# Mutating a minibinder against a bacterial thioredoxin-dependent peroxiredoxin

Target, a bacterial thioredoxin-dependent peroxiredoxin: MVLAVGTPAPGFNTTDTQGNQVSLADFAGKTVVLYFYPKDDTPGCTKEACGFRDAYADYQSKDVVVLGVSMDDQASHQKFTEKYNLPFPLLVDSSGVITRAYDVDGGGYAKRVTYVIDGEGKIAKVYQNINTETHARDILADLGL

Starting binder: SQHLKRRIRRLQRMRAAVKRRIARLDRIEKRHGSTKKLRKRIVRLQWKAYRLPLQIGKTKRALAAAEAREHHHH

Modelled complex:
């Protein structure tokens, strides 16, 4: 199950890769790509993160926020980020609160699901069955960017 | 309250400057090719460009709270 398009995106407040406190409200007025993935530094998750990295100039130029979420801790996110030189934050959801709120809990890990949240905080798009190699570009195309 | 407004303006100017520098370095990379050093510098600035909105948002919420309190107390 996933959250439906048109519903309010659940709020969150957690720590990112660098230890900053991050809430959804920090990005009010902006399109947010919130992508959930099972585990740092595994083949599919690495392809997905590197895809966002490689497209990131376009996301940033269009002021589209990219946030990754997994149940890994901050130390794991730091190693993953440094290893692949990721330019965007990964949110710490080690307790699974965010994963459960977004209805993407796969039994102790986040399912590979991406939500696009509009500037009003509503879910505008939901992606399941993701092609990890093309996903970041697919989203931009779907948004007309 | 005036201090919070000044901080927001300063943070907004910093973000604009960081974004301009990223754009300049990106053009250099496209024209002359990437190096590890250039890519690392761009990534460092991209992280700063992400952190500034966090600071701006928090400061705006603090300002709103301070202004609401001022109006309730005459």
């Amino acid at each position: 199950m996933v959250l439906a398009v048109g519903t309010p995106a659940p709020g969150f407040n957690t720590t990112d890769t660098q230890g900053n406190q991050v809430s959804l409200a920090d990005f009010a007025g902006k399109t947010v790509v919130l992508y959930f993935y099972p585990k740092d530094d595994t083949p599919g998750c690495t392809k997905e993160a590197c895809g966002f990295r490689d497209a990131y100039a376009d996301y940033q130029s269009k002021d589209v926020v990219v946030l990754g979420v997994s149940m890994d801790d901050q130390a794991s996110h730091q190693k993953f980020t440094e290893k692949y030189n990721l330019p965007f934050p990964l949110l710490v959801d080690s307790s699974g609160v965010i994963t459960r709120a977004y209805d993407v809990d796969g039994g102790g890990y986040a399912k590979r699901v991406t939500y696009v949240i509009d500037g009003e905080g509503k879910i505008a798009k939901v992606y399941q069955n993701i092609n990890t190699e093309t996903h970041a570009r697919d989203i931009l195309a779907d948004l007309g960017l | 309250s005036q201090h919070l407004k000044r901080r927001i303006r300063r943070l907004q100017r910093m973000r604009a400057a960081v974004k301009r520098r990223i754009a300049r370095l990106d053009r250099i990379e496209k024209r002359h090719g990437s190096t590890k050093k250039l890519r690392k510098r761009i990534v460092r600035l991209q992280w700063k460009a992400y952190r500034l909105p966090l600071q701006i948002g928090k400061t705006k919420r603090a300002l709103a709270a301070a202004e609401a309190r001022e109006h309730h107390h005459h």

All structures and binding outcomes here are computer predictions, not measurements.

## Trial 1: Ala64 to Lys

Q: The binder's Ala64, in helix 2, has no steady target contact. Is the Lys variant a stronger predicted binder than the working design, initially the starting sequence?

A: No, equivalent. Lys finds no partner either. Only improvements are carried forward, so the working design stands.

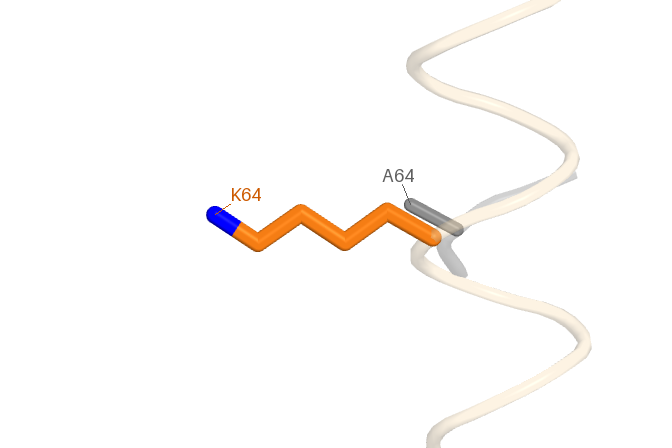
Ala64 to Lys, with no target residue nearby; close-ups show old side chains gray, new ones orange and target residues blue. The close-ups each come from a single predicted structure, whose polar contacts are dashed; the text goes by what most predictions agree on, which may be fewer bonds.

## Trial 2: Leu54 to Tyr

Q: The binder's Leu54, in helix 2, nestles against target Asn20, Val22, Asp26 and Phe27. Would you say Tyr pushes predicted affinity up or down?

A: Down, sharply. Tyr retains only target Asp26, and binder Lys58 loses a backbone hydrogen bond to the target. The bulky, polar-tipped ring probably fits this partly hydrophobic patch poorly.

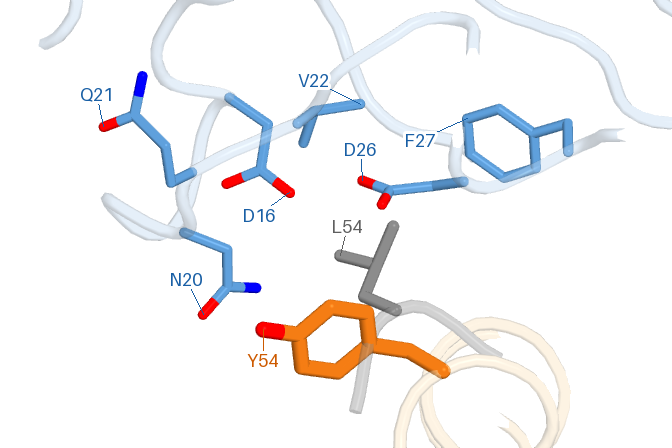
Leu54 to Tyr, with target Asn20, Val22, Asp26 and Phe27.

## Trial 3: Leu54 to Gln

Q: Should Gln, closer to Leu in size, be avoided on that same patch?

A: Yes, predicted binding drops steeply. Gln hydrogen-bonds to target Asp26 and touches Phe27, but leaves Asn20 and Val22. A polar bond apparently cannot replace the hydrophobic fit.

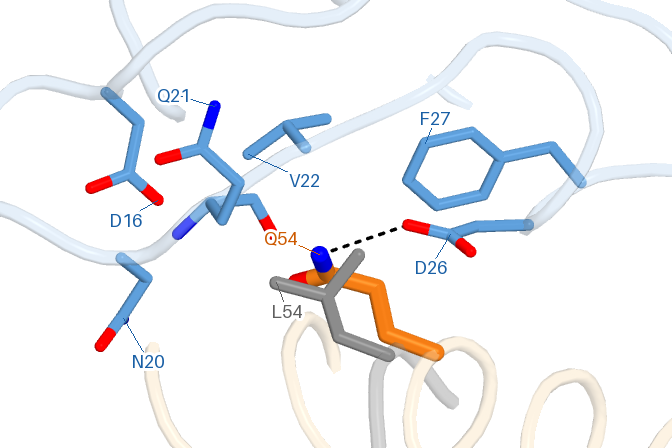
Leu54 to Gln, with target Asn20, Val22, Asp26 and Phe27.

## Trial 4: Trp47 to Thr

Q: The binder's Trp47, in helix 2, lies against target Thr17, Gln18, Pro87, Phe88 and Pro89 and hydrogen-bonds to the Leu86 backbone. In what direction, if any, would Thr move predicted binding?

A: Far downward. No reliable bound structure emerges. Thr is probably too short to reach these target loops.

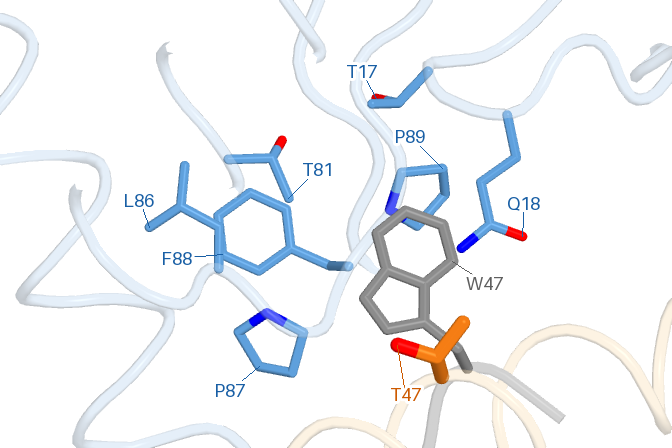
Trp47 to Thr, with target Gln18 and Leu86 through Pro89.

## Trial 5: Lys58 to His

Q: The binder's Lys58, in helix 2, hydrogen-bonds to the target's Gln21 backbone. True or false: His strengthens predicted binding.

A: False; it is essentially unchanged. His only grazes target Gln21 and Asp26, suggesting that the bond is dispensable.

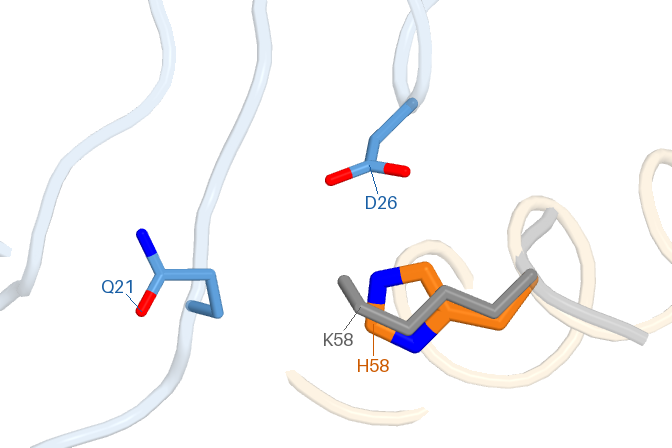
Lys58 to His, with target Gln21 and Asp26.

## Trial 6: Tyr50 to His

Q: The binder's Tyr50, in helix 2, hydrogen-bonds to target Asp16 and rests against it, Phe27 and Pro89. Is the His variant predicted to bind more strongly?

A: No, about equally. His loses target Phe27 but keeps Pro89 and the Asp16 bond, which may be enough.

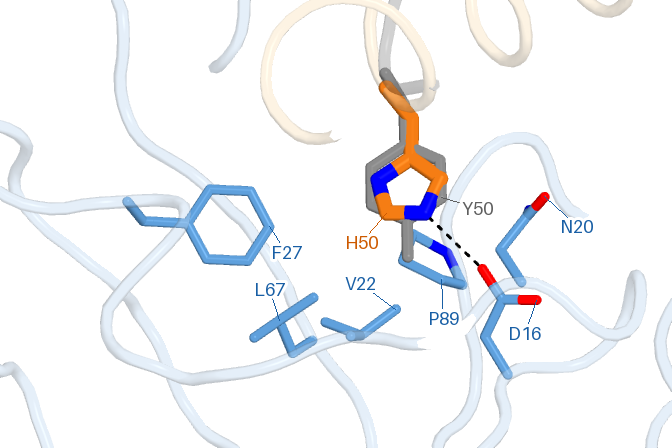
Tyr50 to His, with target Asp16, Phe27 and Pro89.

## Trial 7: Tyr50 to Asn

Q: Do you think trading that same Tyr for the small Asn raises or lowers predicted affinity?

A: Neither, it seems. Asn touches target Tyr56 and Pro89 and hydrogen-bonds to Tyr56, Gln60 and the Pro87 backbone. These new partners plausibly make up for losing Asp16.

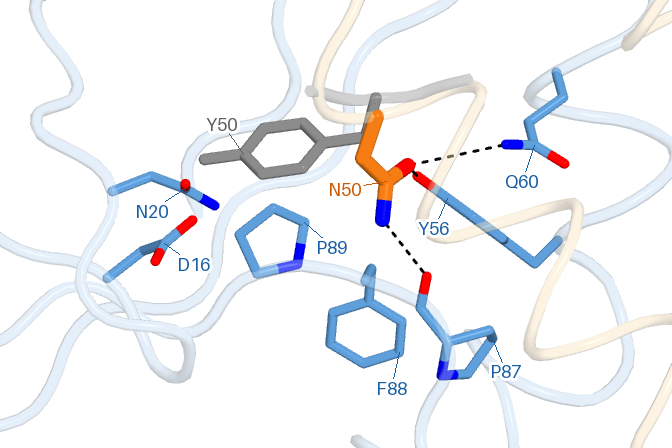
Tyr50 to Asn, with target Tyr56, Gln60, Pro87 and Pro89.

## Trial 8: Tyr50 to Phe

Q: Phe lacks the hydroxyl that Tyr50 offers target Asp16. Should it be avoided?

A: Here, yes: predicted binding drops. Phe settles among target Val22, Phe27, Leu67 and Pro89, but makes no hydrogen bond, which this design seems to need at position 50.

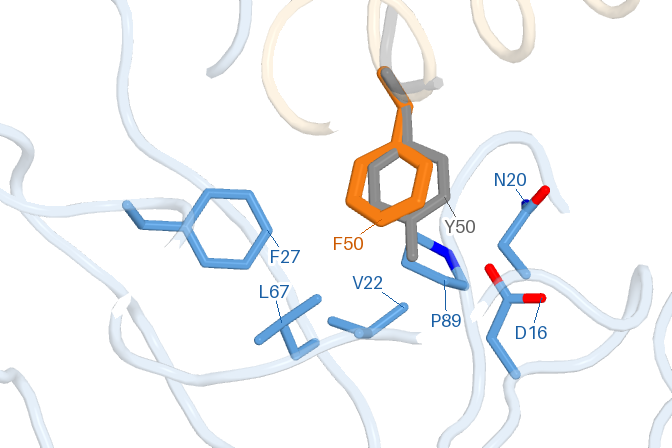
Tyr50 to Phe, with target Asp16, Val22, Phe27, Leu67 and Pro89.

## Trial 9: Leu54 to Phe

Q: Which way, if any, would predicted binding move with Phe replacing Leu54 against target Asn20, Val22, Asp26 and Phe27?

A: Downward, though less than with Tyr or Gln. Phe keeps those contacts except Asn20, while binder Arg51 and Lys58 lose hydrogen bonds to the target. Its hydrophobicity probably suits the patch, but its shape disturbs neighbors.

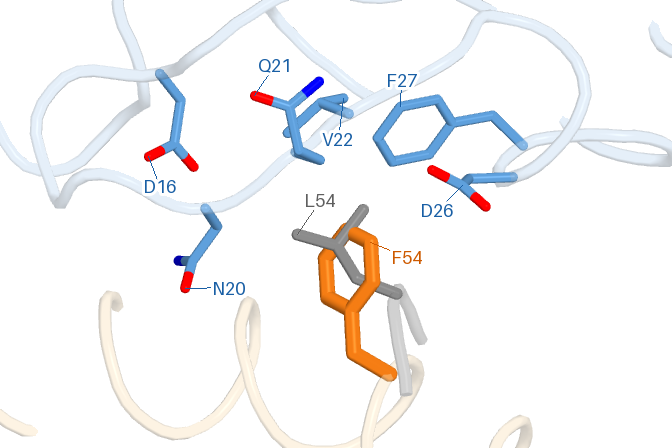
Leu54 to Phe, with target Asn20, Val22, Asp26 and Phe27.

## Trial 10: Lys58 to Arg

Q: True or false: replacing Lys58, bonded to the target's Gln21 backbone, with Arg strengthens predicted binding.

A: False; it hardly changes. Arg, also long and positive, makes the same bond.

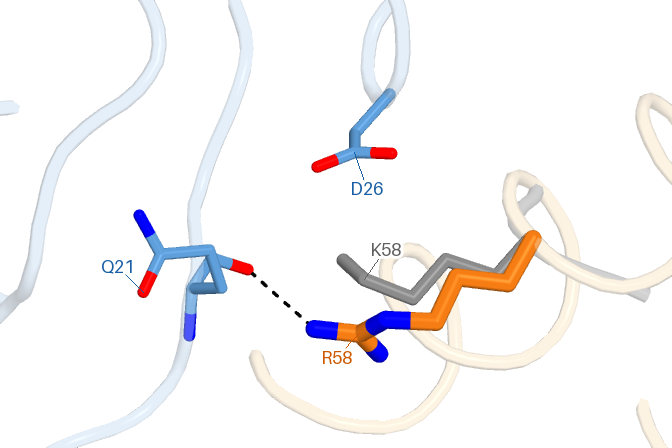
Lys58 to Arg, with target Gln21 and Asp26.

## Trial 11: Tyr50 to Arg

Q: Tyr50 bonds to the target's acidic Asp16. Is the Arg variant a stronger predicted binder?

A: No, far weaker, and the model cannot place the binder with confidence. A long, charged side chain may be hard to bury beside target Phe27 and Pro89.

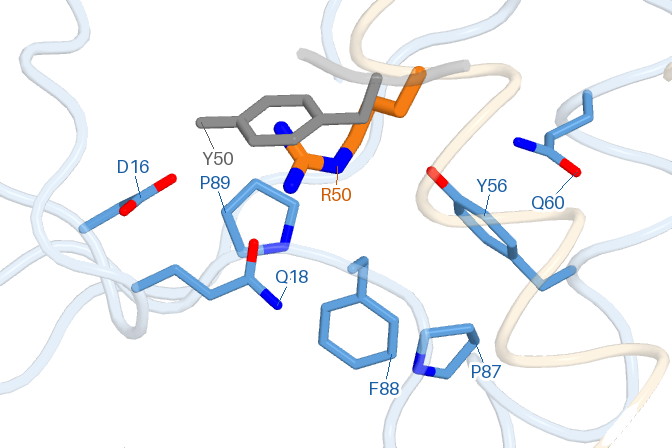
Tyr50 to Arg, with target Asp16, Tyr56, Gln60 and Pro89.

## Trial 12: Tyr50 to Gln

Q: What is your view: does Gln, replacing Tyr50 against target Asp16, Phe27 and Pro89, push predicted affinity up or down?

A: Well down. Gln touches only target Pro89. Unlike the shorter Asn, it finds no hydrogen bond, so it likely buries a polar group without compensation.

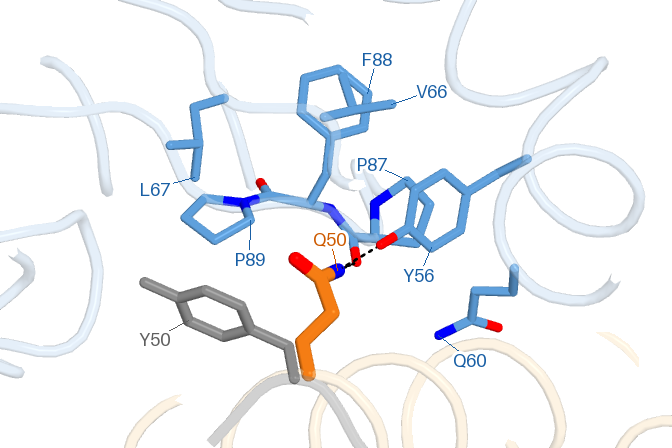
Tyr50 to Gln, with target Tyr56, Gln60 and Pro89.

## Trial 13: Asp26 to Leu

Q: The binder's own Asp26, in helix 1, just brushes target Ala57. Should Leu be avoided here?

A: No, it boosts predicted binding and joins the working design. Leu sits against Ala57, on a target helix. A nonpolar side chain probably suits that methyl group, and removing a negative charge near target Asp58 may help.

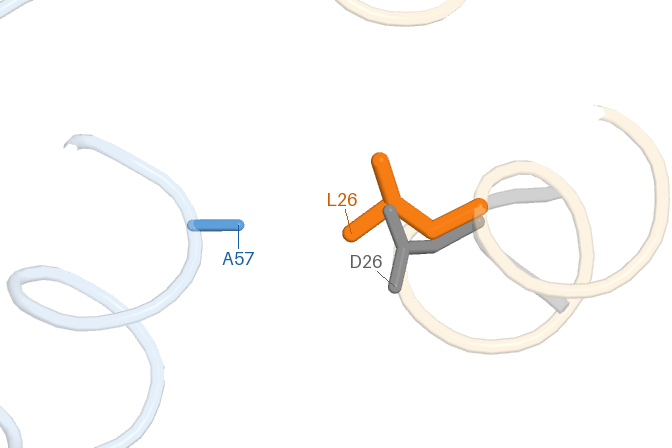
Binder Asp26 to Leu, with target Ala57.

## Trial 14: Pro53 to Leu

Q: The binder's Pro53, in helix 2, only skims target Asp26, Phe27 and Lys30. In what direction, if any, would Leu move predicted binding?

A: Upward, so the working design now carries Leu26 and Leu53. Leu53 meets target Phe27, while binder Lys19 gains a salt bridge to target Asp63 and a hydrogen bond to the Gln60 backbone. Better hydrophobic coverage and a helix freed of proline may both contribute.

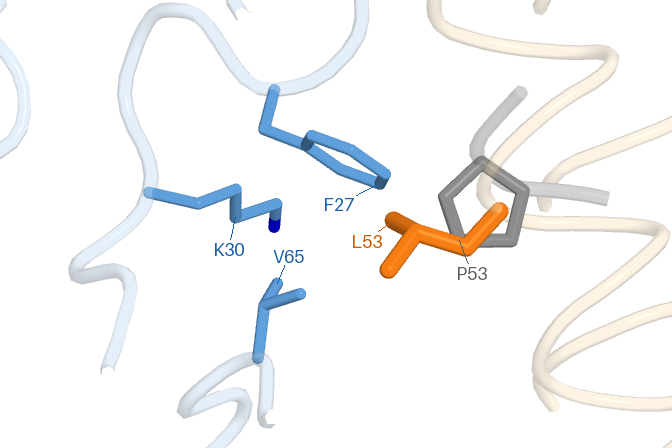
Pro53 to Leu, with target Phe27, Lys30 and Val65.

## Trial 15: Val43 to Ile

Q: The binder's Val43, in helix 2, leans on target Asn85 and Pro87. True or false: Ile strengthens predicted binding.

A: False; it stays level. Ile touches the same residues, so its extra carbon apparently adds little.

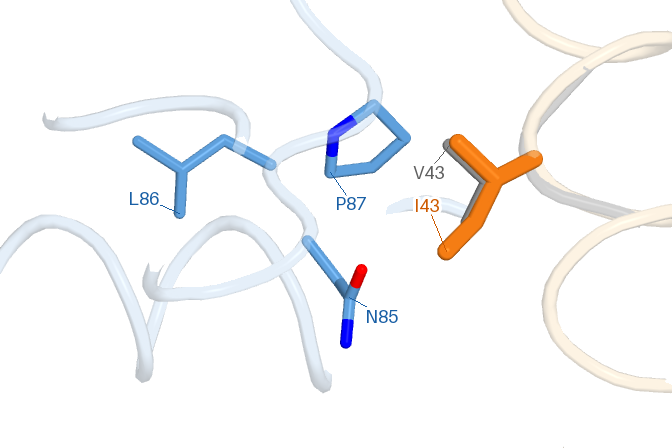
Val43 to Ile, with target Asn85, Leu86 and Pro87.

## Trial 16: Trp47 to Gln

Q: Trp47 now covers target Gln18, Pro87, Phe88 and Pro89 and still bonds to the Leu86 backbone. Is the Gln variant a stronger predicted binder?

A: No, equivalent. Gln keeps only the Leu86 bond and Pro87 contact. Reaching that backbone may matter more than ring size, though Thr was tried before the new leucines, which could also cushion the loss.

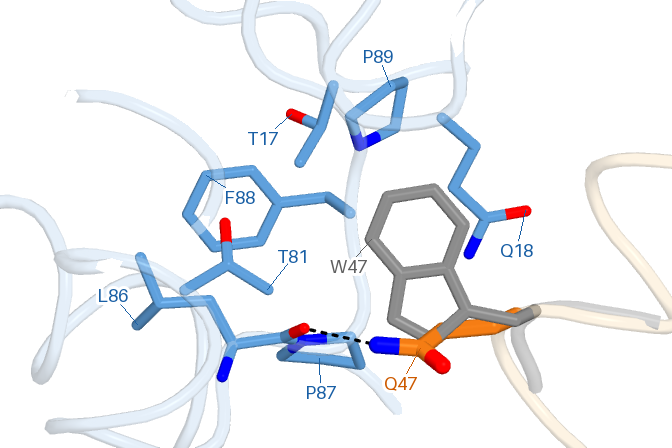
Trp47 to Gln, with target Gln18 and Leu86 through Pro89.

## Trial 17: Tyr50 to Phe

Q: With Leu26 and Leu53 present, Tyr50 still bonds to target Asp16 and touches Phe27 and Pro89. Would you expect Phe to raise or lower predicted affinity?

A: Neither, this time. Phe contacts target Phe27, Leu67 and Pro89, and binder Trp47 regains target Thr17. The improved interface may depend less on the hydrogen bond, a reminder that a mutation's effect depends on its background.

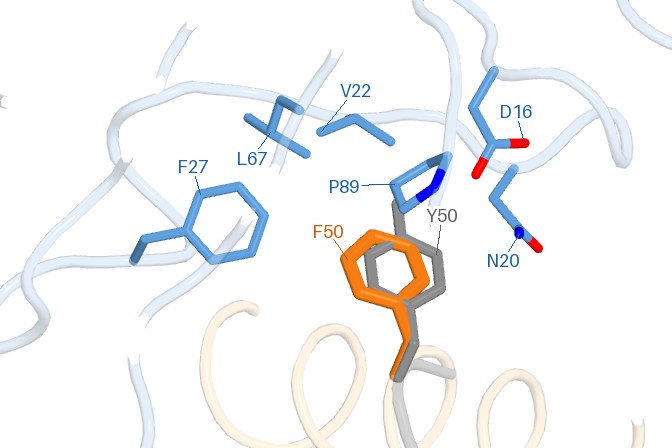
Tyr50 to Phe, with target Asp16, Phe27, Leu67 and Pro89.

## Trial 18: Arg15 to Lys

Q: The binder's Arg15, in helix 1, forms a salt bridge with target Asp63 near the like-charged Lys30. Should Lys be avoided?

A: Not necessarily; it is predicted to be neutral. Lys preserves both the attraction and the nearby like charge.

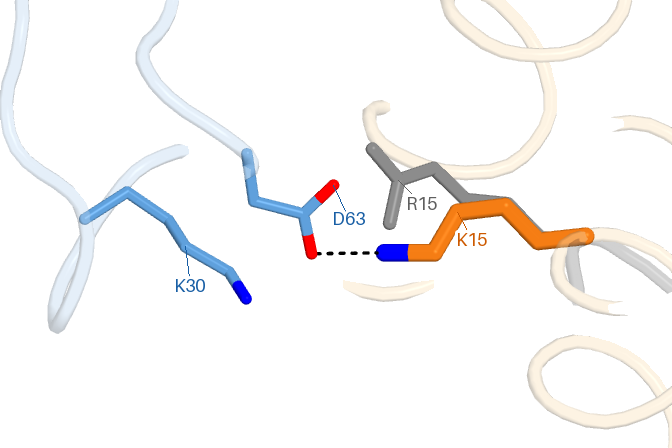
Arg15 to Lys, with target Lys30 and Asp63.

## Trial 19: His32 to Lys

Q: The binder's His32, in helix 1, makes no lasting target contact. Which way, if any, would Lys move predicted binding?

A: It stays put. Lys also remains clear of the target.

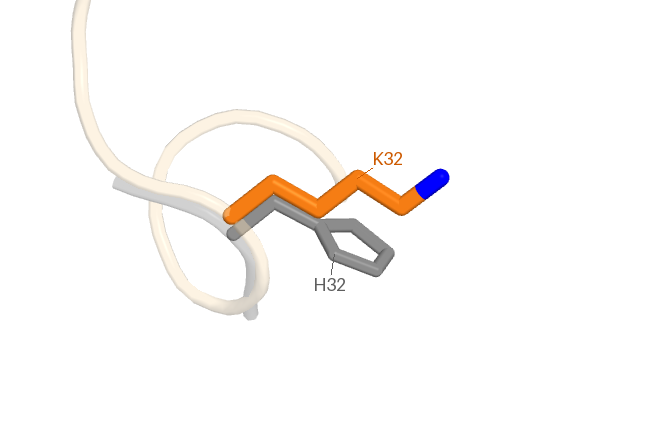
His32 to Lys, with no target residue close enough to draw.

## What this target wants from a binder

The best design combines Asp26 to Leu with Pro53 to Leu. It has a confidently modelled interface and is predicted to bind far better than the start.

Final binder: SQHLKRRIRRLQRMRAAVKRRIARLLRIEKRHGSTKKLRKRIVRLQWKAYRLLLQIGKTKRALAAAEAREHHHH

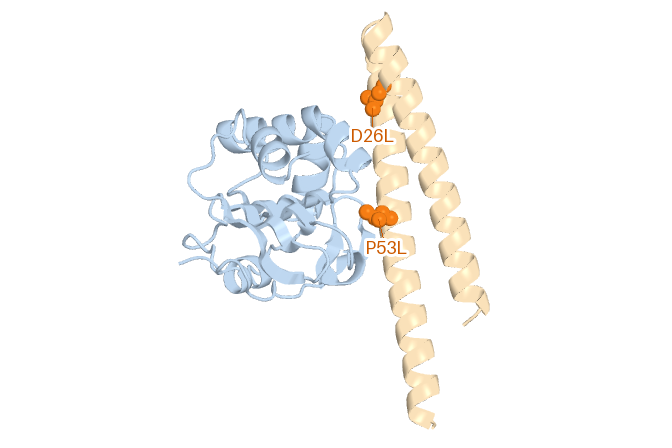
The final complex, with the target pale blue, the binder pale orange and changed side chains as orange spheres.

The predictions favor a hydrophobic center on binder helix 2: Leu54 against target Val22 and Phe27, with Leu53 beside it. On helix 1, they favor Leu26 against target Ala57. Binder position 47 appears to need a side chain that reaches the target's Leu86 backbone, either Trp or, in the improved design, Gln. Position 50 accepts Tyr, His or Asn with a hydrogen bond, while Phe is tolerated only in the improved design.

Around this center, binder Val43 (or Ile) and Gln46 rest against target Pro87, and binder Arg51 bonds to target Gln18. Positive binder side chains meet the target's acids: 15 and 19 at Asp63, and 58 and 61 at Asp26, although position 58 seems forgiving.

The predictions argue against aromatic rings or Gln at binder position 54, Thr at 47, and Arg or Gln at 50, and show no gain from Lys at the noncontacting positions 32 and 64.